# Mutating a nanobody against a Micrococcales cupin protein

The target is an (S)-ureidoglycine aminohydrolase cupin domain-containing protein from Micrococcales.

Target sequence, possibly one domain of the protein: MSYRLWAREDLRTGIWEVTPGEFKSTRPGYDEICQILSGSGTITEPDGSSFEIGPGTLFVTPAGWEGHWTIRETVRKMWVVKNVPADAEQ

Starting nanobody, numbered sequentially along the chain: QVQLVETGGGLVQAGGSLRLSCVASGGITSNYWMGWFRQAPGKERDFVAGIILSSGVTYYQDSVKGRFTISRDNAKNTVYLQMNSLKPEDTAVYYCKAQEIPRDSSRRPLPVWGRGTLVTVSS

Every structure and outcome here reflects how a prediction model sees the interface, and none was measured in a lab.

## Step 1: R103T

R103T, in the binder's CDR3, leaves the score about level. R103 only grazes target R72, whereas T103 makes a backbone hydrogen bond to it, and binder P102 gains packing against target T42. These additions bring no clear benefit, so the starting design remains the parent, the best design so far.

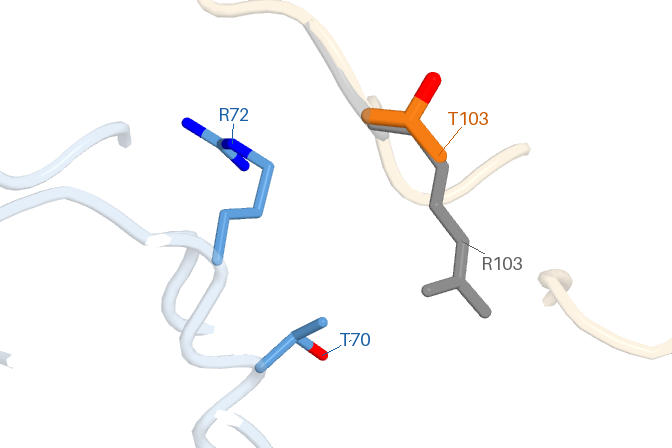
R103T near target T70 and R72, with the old side chain gray, the new one orange and target residues blue. In every panel, a dashed line is a polar contact in that particular model; a bond that most other predictions lack is treated as absent in the text.

## Step 2: I101L

With I101L in CDR3, the nanobody is predicted to bind more weakly. I101 rests against target T42, on a strand, but the leucine variant cannot be placed reliably. Both side chains are hydrophobic and equal in size, so isoleucine's branching near the backbone may be what matters.

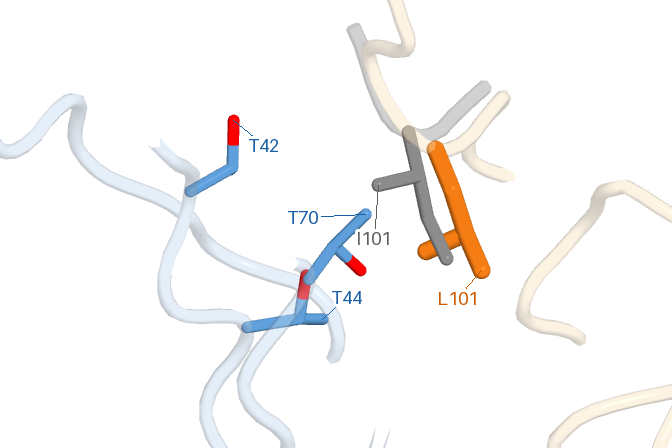
I101L beside target T42, T44 and T70.

## Step 3: W33N

The CDR1 mutation W33N is far inferior by the score. W33 covers target T44, P46, D47 and G48, a loop and its flanks, and hydrogen-bonds to the P46 backbone. With asparagine, the binding geometry becomes uncertain, probably because a small amide cannot replace that broad aromatic surface.

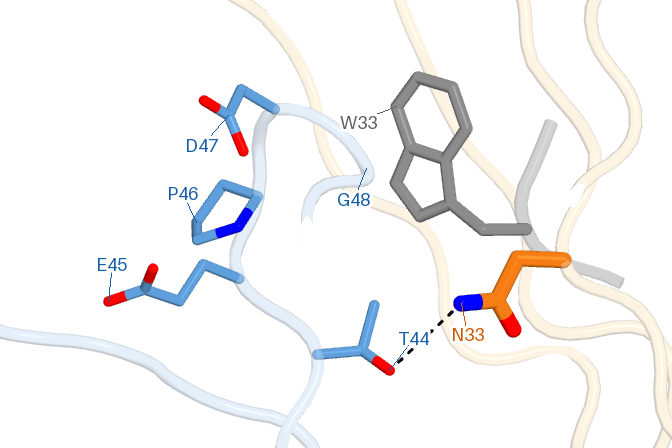
W33N at the target segment from T44 to G48.

## Step 4: I101Q

I101Q weakens predicted binding. The parent's contact with target T42 gives way to an uncertain pose. Glutamine is polar and, like leucine, lacks a β-branch, which again suggests a preference for isoleucine's compact shape.

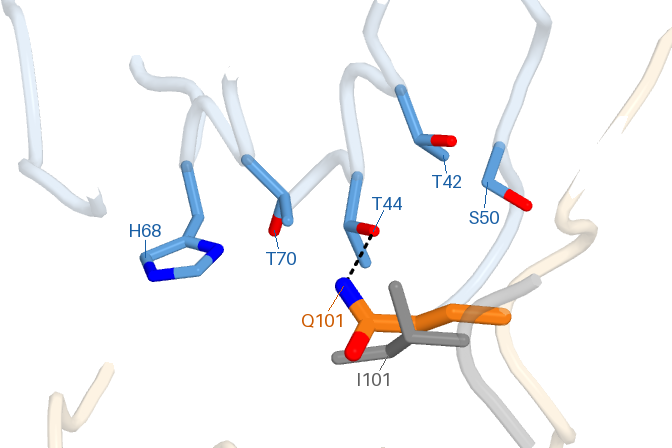
I101Q among target T42, T44, S50, H68 and T70.

## Step 5: Q99V

Q99V, in CDR3, is superior by the score. Glutamine hardly reaches target G48, while valine packs against it, and binder P102 gains packing on target T42. Glycine leaves its backbone accessible, which plausibly suits a short nonpolar neighbor. This variant becomes the parent.

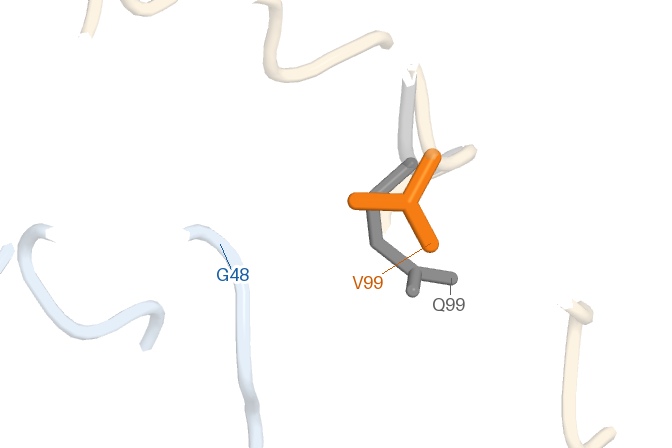
Q99V next to target G48.

## Step 6: S55G, Y59N and S105R

Combining S55G and Y59N in CDR2 with S105R in CDR3 gives much weaker predicted binding. In the parent, S55 meets target E22 and hydrogen-bonds to H68, and S105 touches target E52. Y59 lies against target K24, P46 and E66 and hydrogen-bonds to the H68 backbone. The variant has no dependable pose, and the loss cannot be assigned to one mutation.

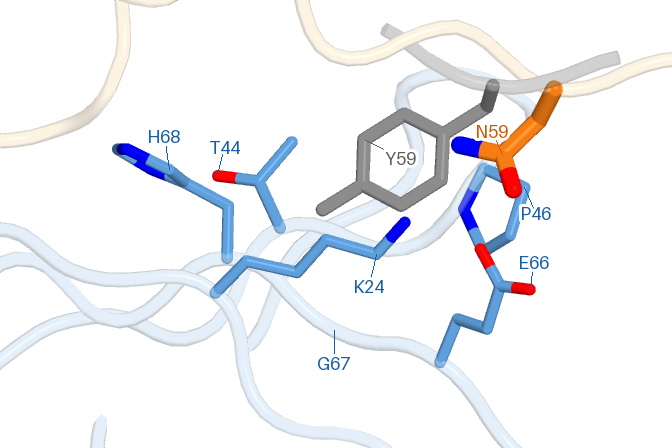
Y59N with target K24, P46, E66 and H68.

## Step 7: D104S

The score is essentially unmoved by D104S in CDR3. Aspartate and serine both just brush target E52 and R72, so the charge seems to matter little here. The parent stays.

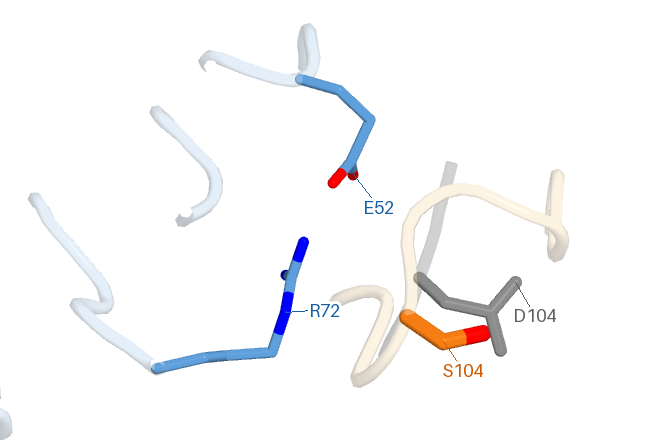
D104S near target E52 and R72.

## Step 8: Y59T

Y59T is predicted to bind far more weakly. Tyrosine spans target K24, P46 and E66 while bonding to the H68 backbone, but the threonine variant finds no convincing placement. Threonine keeps a hydroxyl, so the missing ring and shorter reach are the likely problems.

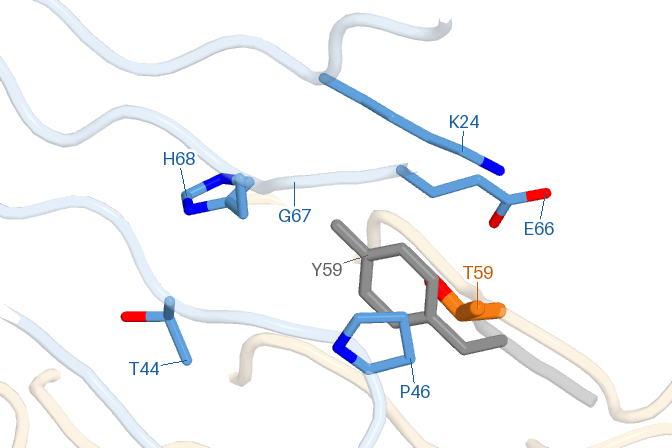
Y59T facing target K24, P46, E66 and H68.

## Step 9: W33F, S55A and D104G

Together, W33F, S55A and D104G, one in each CDR, are greatly inferior by the score. Phenylalanine lacks the ring NH that tryptophan can offer the target P46 backbone, alanine lacks a hydroxyl for target H68, and glycine may loosen CDR3. Any could contribute, and the modelled complex is too uncertain to separate them.

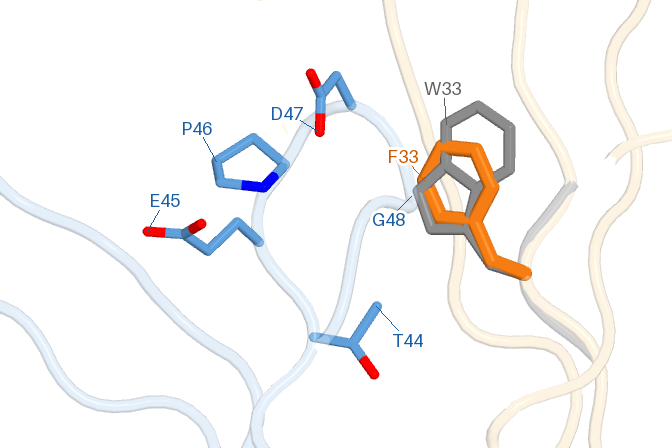
W33F alongside target T44, P46, D47 and G48.

## Step 10: S54R, I101N and S105A

Predicted binding falls sharply with S54R in CDR2 plus I101N and S105A in CDR3. The parent uses these positions for a hydrogen bond to target E22 and packing on target T42 and E52. The variant's contacts cannot be read with confidence. I101N fits the earlier losses at that position, but is not isolated here.

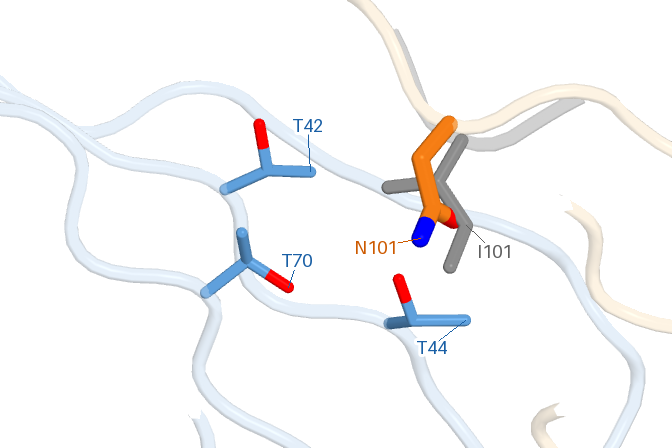
I101N beside target T42, T44 and T70.

## Step 11: Y59E

By the score, Y59E is far inferior to the parent. No reliable pose emerges once the ring against target K24, P46 and E66 is gone. Glutamate could in principle pair with K24, but it also brings negative charge toward E66. Since neutral threonine also fares badly, losing the ring is the simpler explanation.

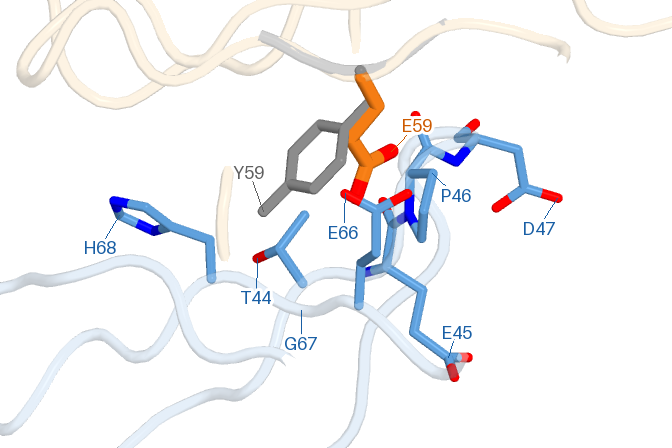
Y59E laid onto the parent's pose, near target E45, P46, D47, E66 and H68.

## Step 12: P102S

The CDR3 variant P102S is predicted to bind more weakly. P102 packs against target T42 and makes backbone hydrogen bonds to T42 and R72. Serine holds no lasting contact, and binder S105 also loses target E52. Proline's rigidity may keep this stretch of the loop in position.

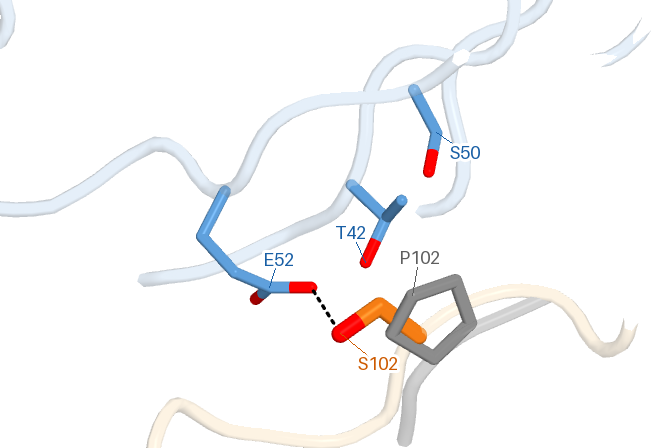
P102S with target T42, S50 and E52.

## Step 13: S55T, D104S and R107S

S55T in CDR2, joined by D104S and R107S in CDR3, is predicted to bind more tightly. T55 still meets target E22 and trades the hydrogen bond to target H68 for packing. Position 104 stays marginal, and neither residue at 107 has a steady contact. Binder I52, V57 and S105 lose packing on target T44, H68 and E52, respectively.

The contacts do not explain the gain. D104S alone is neutral, and the other two mutations are never tested singly. All three pass into the new parent.

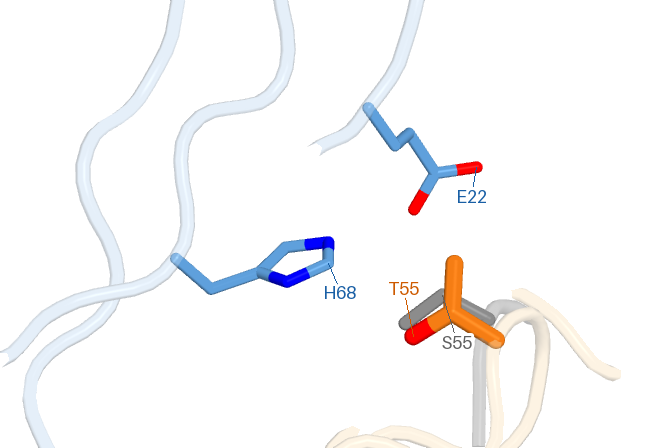
S55T beside target E22 and H68.

## Step 14: L110E

L110E, in CDR3, scores about the same as the parent. Neither side chain engages the target consistently, which probably explains why the new charge is tolerated. The mutation is not kept.

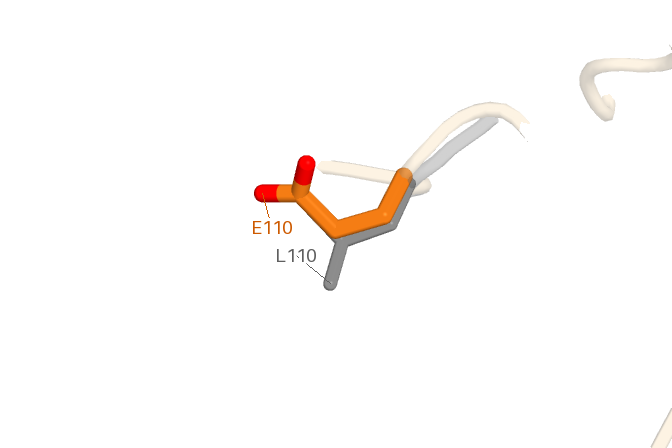
L110E, with no target residue close enough to draw.

## Step 15: V57S

The CDR2 mutation V57S is far superior by the score and joins the parent. Serine lies against target K24 just as valine does, while binder T55 loses its packing on target H68, so the contacts offer no clear reason. Perhaps a smaller, polar side chain sits more comfortably beside the charged lysine.

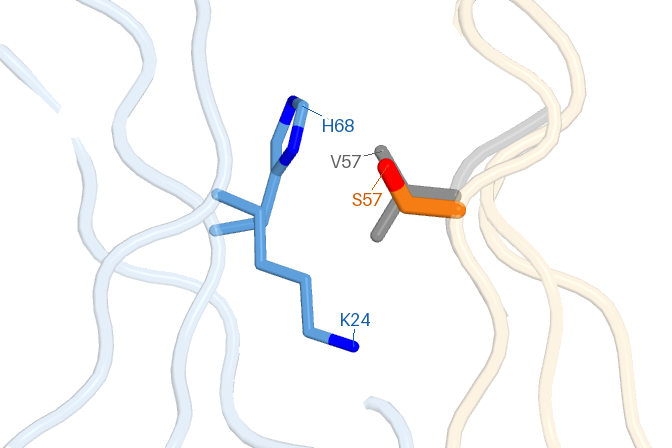
V57S near target K24 and H68.

## Step 16: Y59A, P102G and S104N

A variant carrying Y59A, P102G and S104N is predicted to bind much more weakly. Of tyrosine's target partners, which now include G67, A59 keeps only P46. G102 loses target T42, and both it and N104 merely skim target R72.

Elsewhere, binder S57 and T58 let go of target K24, and binder K97 loses its hydrogen bond to the target D47 backbone. New contacts from binder I101 to target T44 and binder R108 to target S50 do not compensate. Earlier single mutations make positions 59 and 102 the likely contributors.

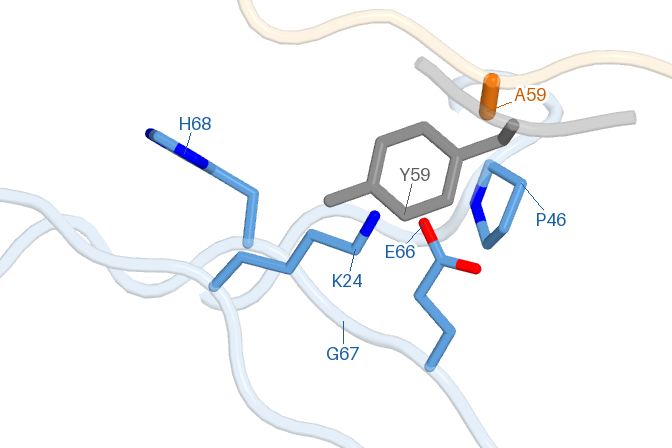
Y59A among target K24, P46, E66, G67 and H68.

## Step 17: S57W

S57W proves far inferior by the score. Serine touches only target K24, whereas tryptophan reaches E22, F23, K24 and H68, so more contact need not mean a better fit. Serine outperforms both valine and tryptophan, suggesting that bulk here disturbs how CDR2 sits on the target.

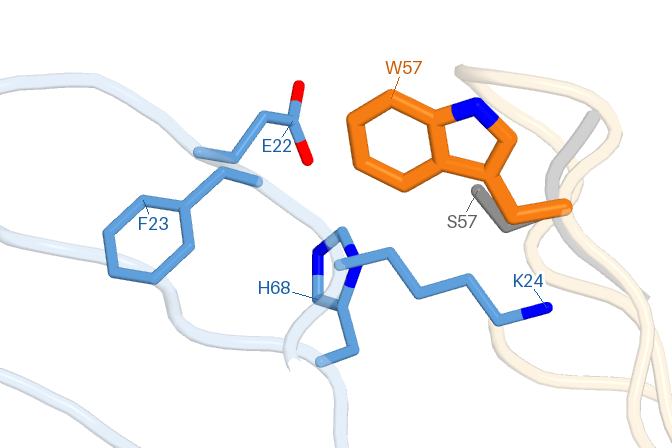
S57W with target E22, F23, K24 and H68.

## Step 18: P102Q

Binding is predicted to be weaker with P102Q. Glutamine rests on target E52 instead of T42, and binder V99 loses target G48. As with P102S, replacing proline costs a contact elsewhere in CDR3, consistent with a role in shaping the loop. The parent is retained.

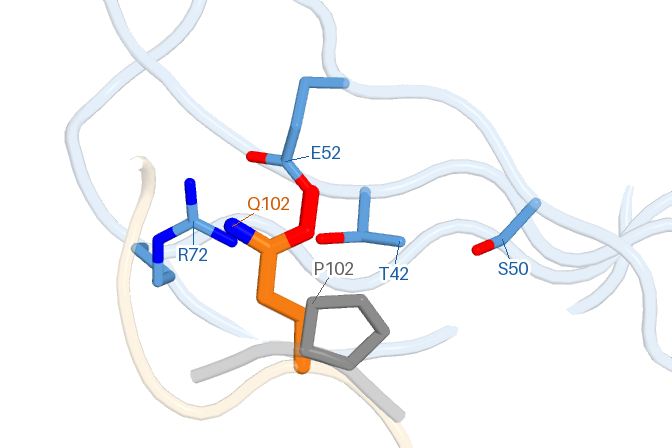
P102Q near target T42, S50, E52 and R72.

## The final design

The best design comes from step 15 and carries S55T, V57S, Q99V, D104S and R107S. It is far superior to the start by the score, and its interface is predicted with confidence.

Final sequence: QVQLVETGGGLVQAGGSLRLSCVASGGITSNYWMGWFRQAPGKERDFVAGIILSTGSTYYQDSVKGRFTISRDNAKNTVYLQMNSLKPEDTAVYYCKAVEIPRSSSSRPLPVWGRGTLVTVSS

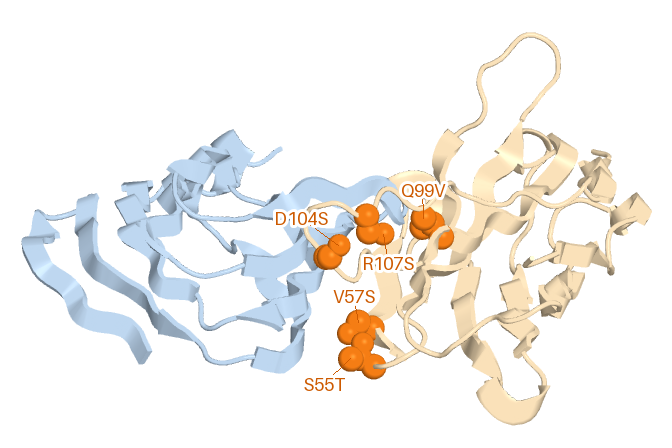
The final complex, with the target pale blue, the binder pale orange and side chains that differ from the start as orange spheres.

## What this target wants from a binder

The predictions favor large aromatic side chains around the target's P46–D47 loop. Binder W33 and Y59 each combine broad packing with a hydrogen bond to the target backbone. Framework F37 and F47 and CDR3 K97 also contact this loop, though no step tests them.

In CDR3, they favor compact nonpolar residues: valine at 99 against target G48, and isoleucine at 101 and proline at 102 against target T42. In CDR2, small polar residues face target E22 and K24. Serine at 57 has the clearest support, while the benefit of T55 is not isolated. Binder positions 103, 104 and 110 tolerate the single mutations tried.

The predictions argue against shrinking W33 or Y59, replacing P102, exchanging I101 even for leucine, or putting a bulky side chain at 57.